The target is thioredoxin domain-containing protein 8 isoform X3, from Diprotodontia.

Target sequence: MQSIKNMREFENFLKNAGSKLVVVDFSAKWCGPCKRIGPVVHEMAMRYENVVFANVDVDVAAEVACSCQVKAMPTFQMYKESRKVNEYIEWEQPGGY

Starting minibinder sequence: MADLRARIVKLALEALMFKFTTVSKEDIKIIEDGLSEVAYLKKNIKKEDKKYASSRLDAIEKTLNEVKASQ

A model of the two together, with the target as the first chain:
């Protein structure tokens, strides 16, 4: 699973995936849930060889997170042919209030 | 809640991945196991976690059933 550090790496990663589904895991070191979910995503990346996984640390690659309009963490975005086809936002609704 | 969150994320990502990939016979087993896990979680989830989990589990179940039905 590749760590994406900037916009050029992100664009190349999507291009190099070809026709495969790409799953992008947007995370941060301060994100508690990200720490617990990370190992699950890593295991999935090893199991599903027909899917390509990448990680974006939003503090390292803020430009990428901003460009992808990430508002919460963790966020997962799915891409095919360099276009976003889906998104899953793992967010507890504010609030608790 | 941490274990619940990880279980739900795994199910959600698998369901969404199956929408956009070719589903094999081995994948059908994973889908059926996922539906069983959704049913288990719905039955055993604590009241305090229901706000977080209920809609997520419903959406996962719907997606897995749609993928299975398209076979």
């Amino acid at each position: 699973m590749q760590s994406i550090k900037n916009m050029r790496e992100f664009e190349n990663f999507l291009k190099n995936a070809g026709s495969k589904l790409v799953v992008v895991d947007f995370s941060a070191k301060w994100c508690g849930p990200c720490k617990r979910i990370g190992p699950v995503v890593h295991e999935m990346a090893m199991r599903y060889e027909n899917v390509v996984f990448a990680n974006v640390d939003v503090d390292v690659a803020a430009e990428v997170a901003c460009s992808c309009q990430v508002k919460a963490m963790p966020t997962f975005q799915m891409y095919k042919e360099s276009r976003k086809v889906n998104e899953y936002i793992e967010w507890e609704q504010p609030g608790g209030y | 809640m941490a274990d619940l969150r990880a279980r739900i994320v795994k199910l959600a990502l698998e369901a969404l991945m199956f929408k956009f990939t070719t589903v094999s016979k081995e994948d059908i087993k994973i889908i059926e196991d996922g539906l069983s896990e959704v049913a288990y979680l719905k039955k055993n989830i604590k009241k305090e976690d229901k706000k977080y989990a209920s809609s997520r589990l419903d959406a996962i179940e719907k997606t897995l059933n749609e993928v299975k039905a398209s076979q």

All structures and effects on binding described here are computed predictions, not measurements.

## Mutant 1: E14->H and F18->V

The predicted interaction between the target and the E14->H, F18->V mutant suffers. On the binder's first helix, H14 keeps the glutamate's hydrogen bond to target Y48 and adds contact with M44, but V18 no longer reaches Y48. Losing that aromatic packing may be the cost, though the replacements are not tested separately.

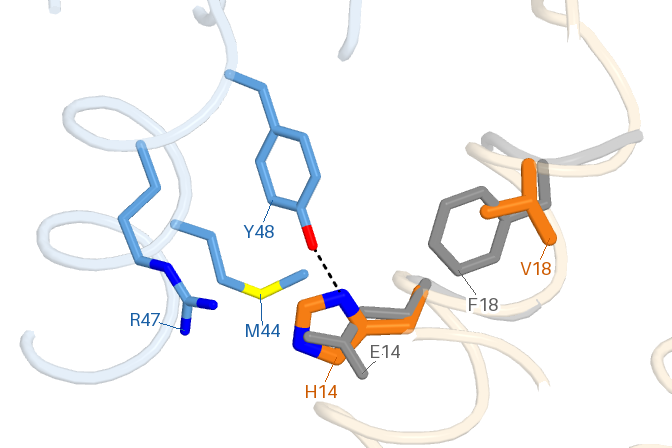
E14->H and F18->V near target M44, R47 and Y48, with old side chains gray, new ones orange and target residues blue. Here and below, any dashes link polar atoms that lie close in one sampled model; a bond that most other predictions lack is treated as absent in the text.

## Mutant 2: L13->F

L13->F renders the binder less potent in the prediction. The leucine rests against target M44 and F76, and phenylalanine extends to V23 and V41 as well. Meanwhile binder L16 and M17 lose some packing, so the ring may be too bulky for this hydrophobic patch.

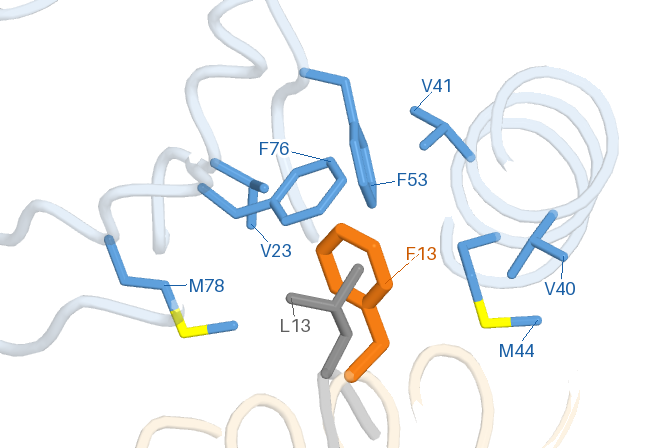
L13->F among target V23, V41, M44 and F76.

## Mutant 3: M17->H

Here's the takeaway for M17->H: modelled binding deteriorates. Methionine lies among target L21, V23, M44, Y48, V51, F53 and M78, while histidine retains only L21, Y48 and V51. A rigid, polar ring probably suits this greasy pocket less well than a flexible, nonpolar chain.

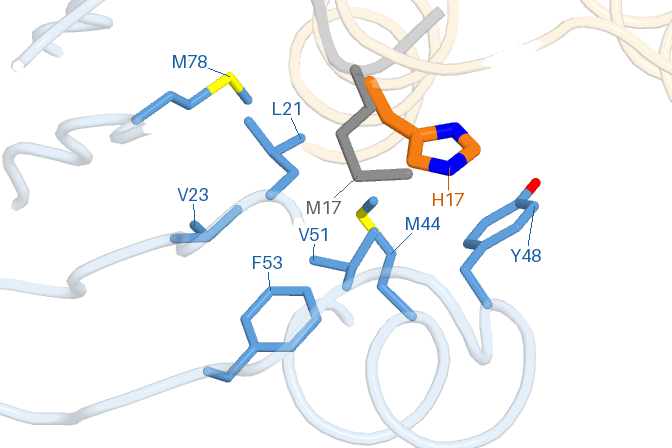
M17->H with target L21, V23, M44, Y48, V51, F53 and M78.

## Mutant 4: E14->F and F20->L

Adding E14->F and F20->L to the binder should make binding weaker, by prediction. F14 lies against target M44 and Y48 but cannot make the glutamate's hydrogen bond. L20, at the end of the first helix, trades target N86 for M78. Either replacement could be responsible.

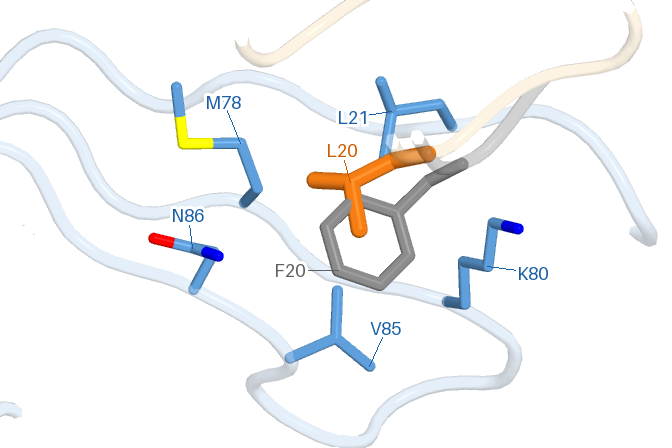
F20->L beside target L21, M78, K80, V85 and N86.

## Mutant 5: R5->E

R5->E, a charge reversal in the first helix, leaves predicted binding about as is. The arginine forms salt bridges with target E90 and E92. Glutamate sits uncomfortably near E90 but pairs with target R36 and touches W91, which may compensate.

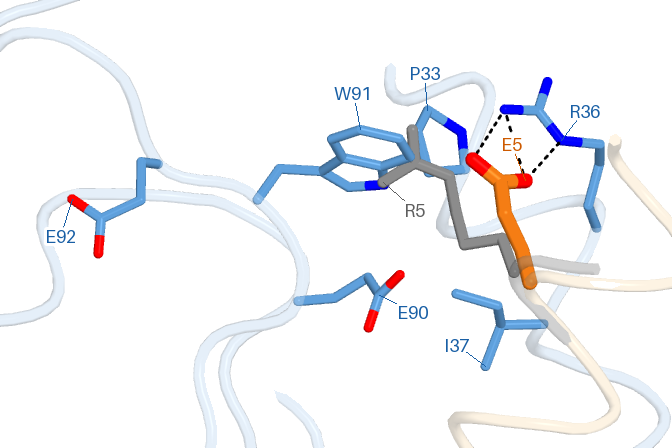
R5->E near target R36, E90, W91 and E92.

## Mutant 6: E14->R and F20->Y

The modelled interaction with the E14->R, F20->Y mutant is essentially unaffected. R14 still leans on target Y48, without the hydrogen bond. Y20 preserves the phenylalanine's packing and adds hydrogen bonds to target N86 and the V85 backbone. A loss and a gain may be cancelling.

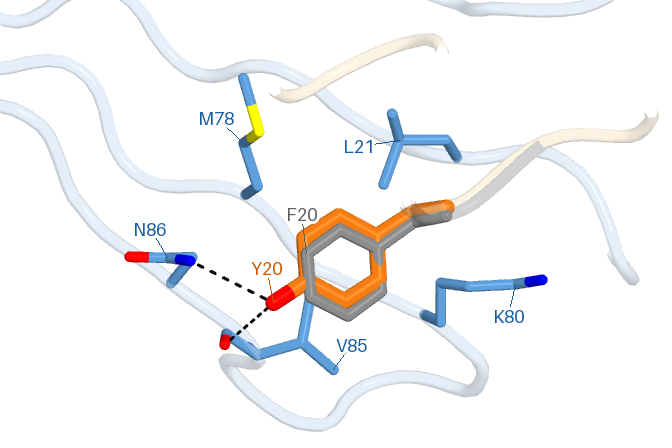
F20->Y with target L21, K80, V85 and N86.

## Mutant 7: E14->R and F20->G

E14->R with F20->G makes for a less potent binder in the model. Glycine keeps the backbone hydrogen bond to target K80 but gives up the packing on L21, V85 and N86. Since mutant 6 also carries R14, the missing ring is the likely cause, although here R14 also leaves target Y48 and approaches the like-charged R47.

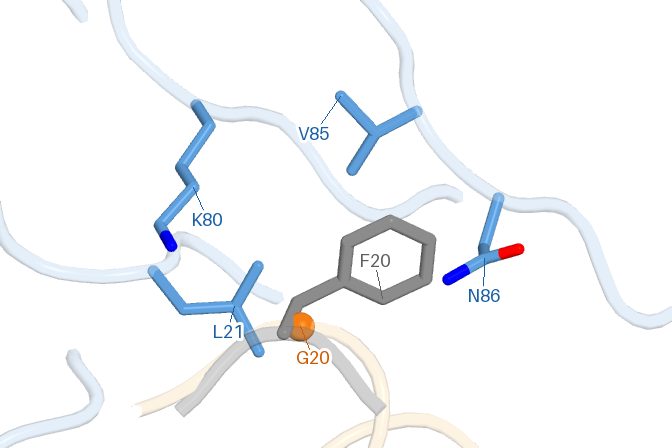
F20->G beside target L21, K80, V85 and N86.

## Mutant 8: K19->S

For K19->S, predicted binding holds steady. Neither side chain makes a lasting contact with the target, so this first-helix position seems to contribute little.

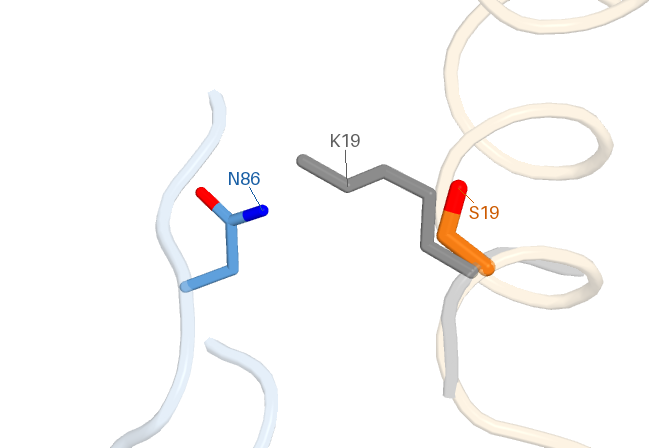
K19->S near target N86.

## Mutant 9: A12->T

Adding A12->T is expected to make binding tighter, and this mutant becomes the parent sequence. Both residues sit against target Y88, and the larger threonine may fit the ring more snugly. The contacts alone don't explain the gain, particularly as binder L16 lets go of target Y88 and binder M17 of target M78.

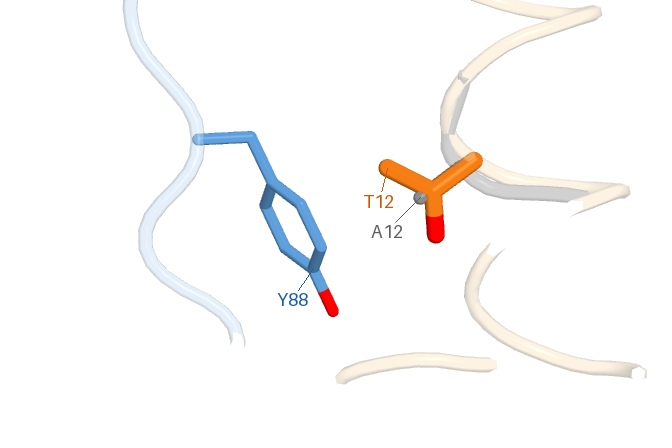
A12->T against target Y88.

## Mutant 10: F20->Y and R56->Q

F20->Y, paired with R56->Q in the third helix, leaves computed binding much as it is. Y20 again hydrogen-bonds to target V85 and N86. R56 only grazes target Y88 and E90 in the parent sequence, whereas glutamine hydrogen-bonds to Y88. These extra bonds bring no clear benefit.

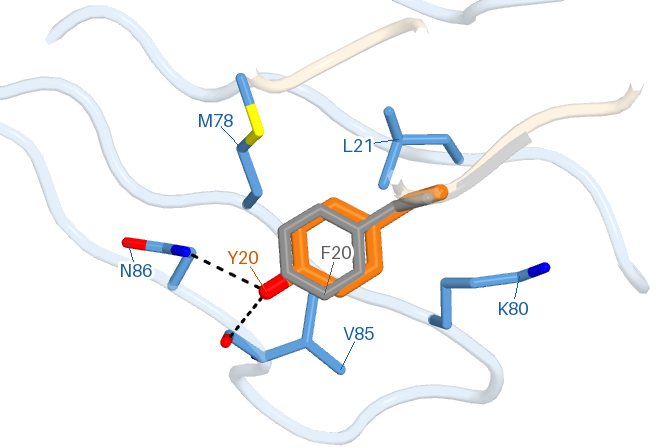
F20->Y among target L21, M78, K80, V85 and N86.

## Mutant 11: I30->D

The predicted interaction with the I30->D mutant is largely unaffected. From the second helix, isoleucine rests on target R47 and Y48. Aspartate instead forms a salt bridge with R47 and a hydrogen bond with Y48, apparently an even exchange of packing for polar contacts.

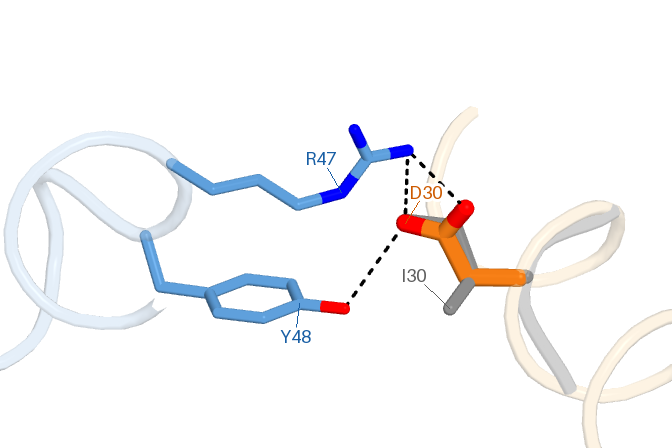
I30->D beside target R47 and Y48.

## Mutant 12: L16->Y and M17->V

L16->Y with M17->V renders the modelled binder neither more nor less potent. Y16 keeps the leucine's partners, target M78 and N86, while V17 holds only Y48 and V51 of the methionine's pocket. The contacts don't explain this tolerance; perhaps the larger tyrosine compensates, or staying nonpolar at 17 limits the damage.

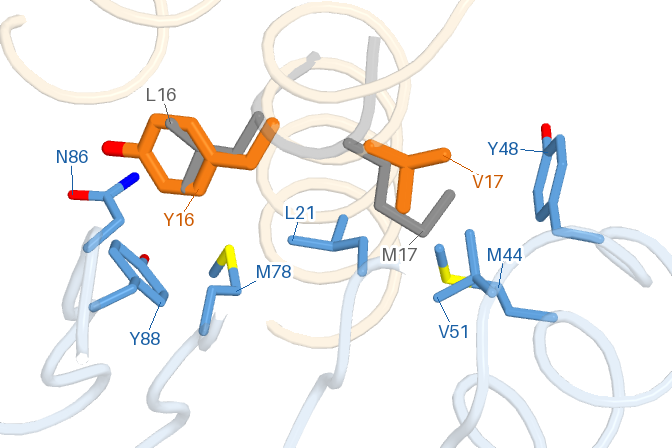
L16->Y and M17->V near target Y48, V51, M78 and N86.

## Mutant 13: V9->M and T12->E

The takeaway for V9->M with T12->E is that predicted binding deteriorates sharply. In the first helix, M9 loses the valine's contact with target F76 and picks up Y88. E12 hydrogen-bonds to Y88 but puts a negative charge near target E90. Repulsion and disturbed packing are both plausible causes.

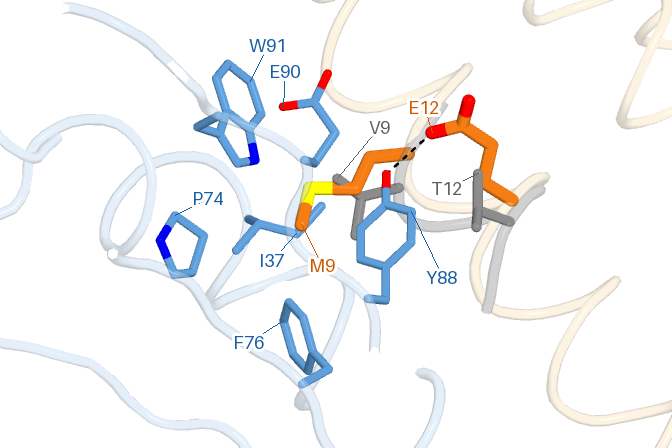
V9->M and T12->E among target I37, F76, Y88 and E90.

## Mutant 14: D3->S and F20->Y

Adding D3->S and F20->Y should tighten binding, according to the model, and both pass into the parent sequence. Position 3, in the binder's opening loop, has no lasting target contact before or after. Y20 adds its hydrogen bonds to target V85 and N86. They may help, but mutants 6 and 10 have them without improving, so the credit belongs to the pair.

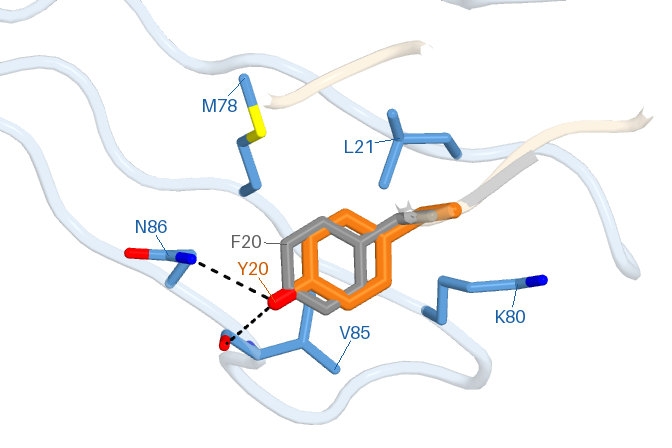
F20->Y against target L21, K80, V85 and N86.

## Mutant 15: I8->M and M17->Q

I8->M and M17->Q, both in the first helix, weaken predicted binding. Position 8 loses only a glancing contact with target Y88. Q17 keeps target Y48 and V51 but abandons L21, V23, M44 and F53. Valine shows a similar retreat without penalty, so I suspect polarity, as with histidine, though M8 cannot be excluded.

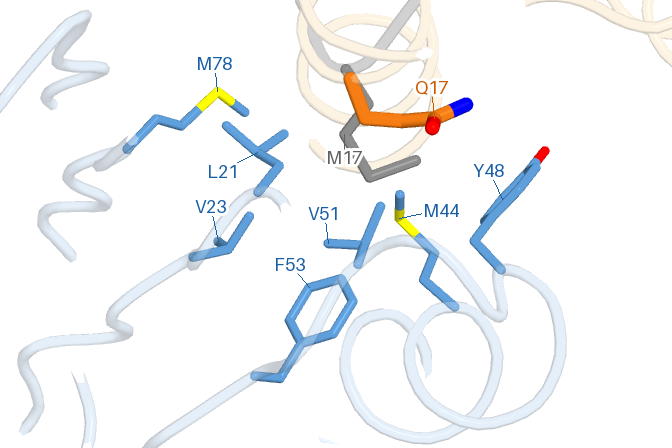
M17->Q with target L21, V23, M44, Y48, V51 and F53.

## Mutant 16: K19->T

The computed interaction with the K19->T mutant is little affected. The lysine merely brushes target N86 and threonine makes no lasting contact, in keeping with the serine result.

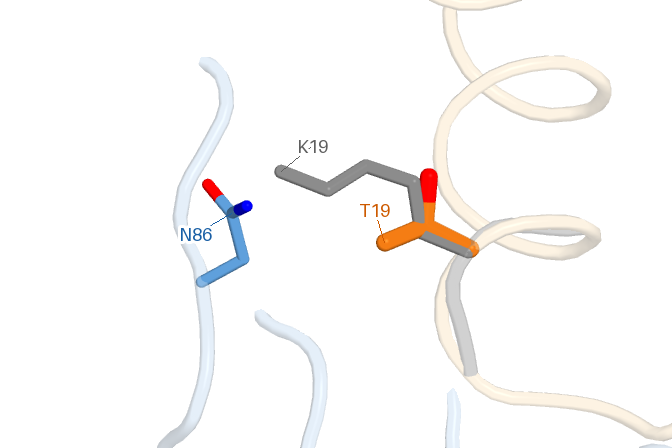
K19->T near target N86.

## Mutant 17: E14->F and Y52->G

E14->F with Y52->G renders the binder far less potent in the prediction. F14 again contacts target M44 and Y48 without a hydrogen bond. Glycine removes the tyrosine's packing and hydrogen bond with target E90, and may loosen the third helix. The drop exceeds that of mutant 4, which shares F14, hinting that Y52 matters.

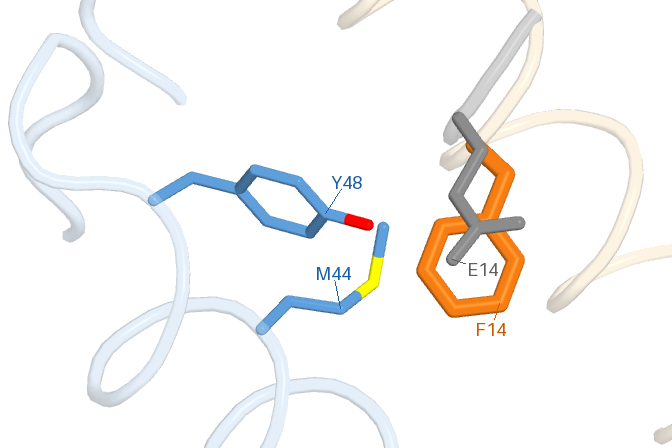
E14->F against target M44 and Y48.

## Mutant 18: L16->I and I30->T

For L16->I with I30->T, predicted binding improves, and both replacements are kept. I16 retains target M78 and regains N86, which the leucine no longer touches in the parent sequence. T30 exchanges packing on target R47 and Y48 for a hydrogen bond to R47. Either could supply the gain.

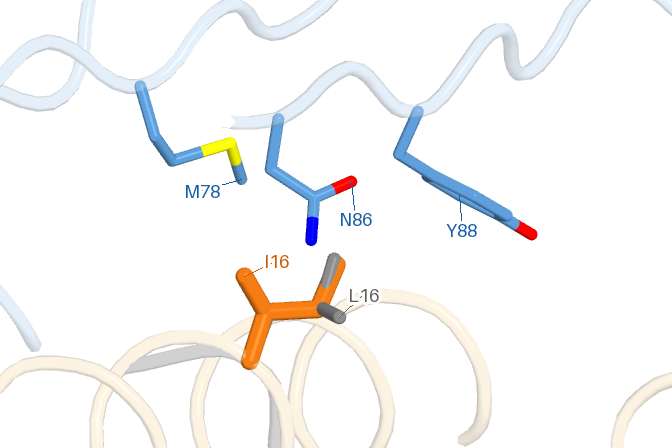
L16->I near target M78, N86 and Y88.

## The resulting design

The best design is mutant 18, carrying D3->S, A12->T, L16->I, F20->Y and I30->T. It is predicted to bind far better than the starting design, with a confidently modelled interface.

Final sequence: MASLRARIVKLTLEAIMFKYTTVSKEDIKTIEDGLSEVAYLKKNIKKEDKKYASSRLDAIEKTLNEVKASQ

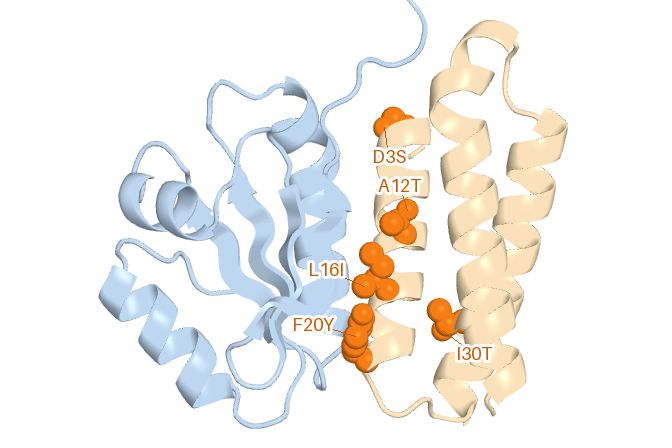
The final complex, with the target pale blue, the binder pale orange and side chains that differ from the start as orange spheres.

The predictions favor a first helix that lays nonpolar side chains along the target's hydrophobic face: binder V9 on target I37 and F76, L13 on M44 and F76, I16 on M78, and M17 among L21, M44, Y48, V51 and F53. Threonine is preferred to alanine at binder position 12, against target Y88. Position 20 does best with an aromatic ring, and tyrosine there also hydrogen-bonds to target V85 and N86.

Around that core, the favored designs keep binder E14 and F18 on target Y48 and binder Y52 on target E90. Binder position 30 accepts a small polar partner for target R47, position 5 tolerates either charge, and position 19 is permissive.

The predictions argue against phenylalanine at binder position 13 and polar residues at 17. With less certainty, since these come in pairs, they also disfavor shrinking the aromatics at 18, 20 or 52, phenylalanine at 14, and methionine at 9 combined with an acid at 12.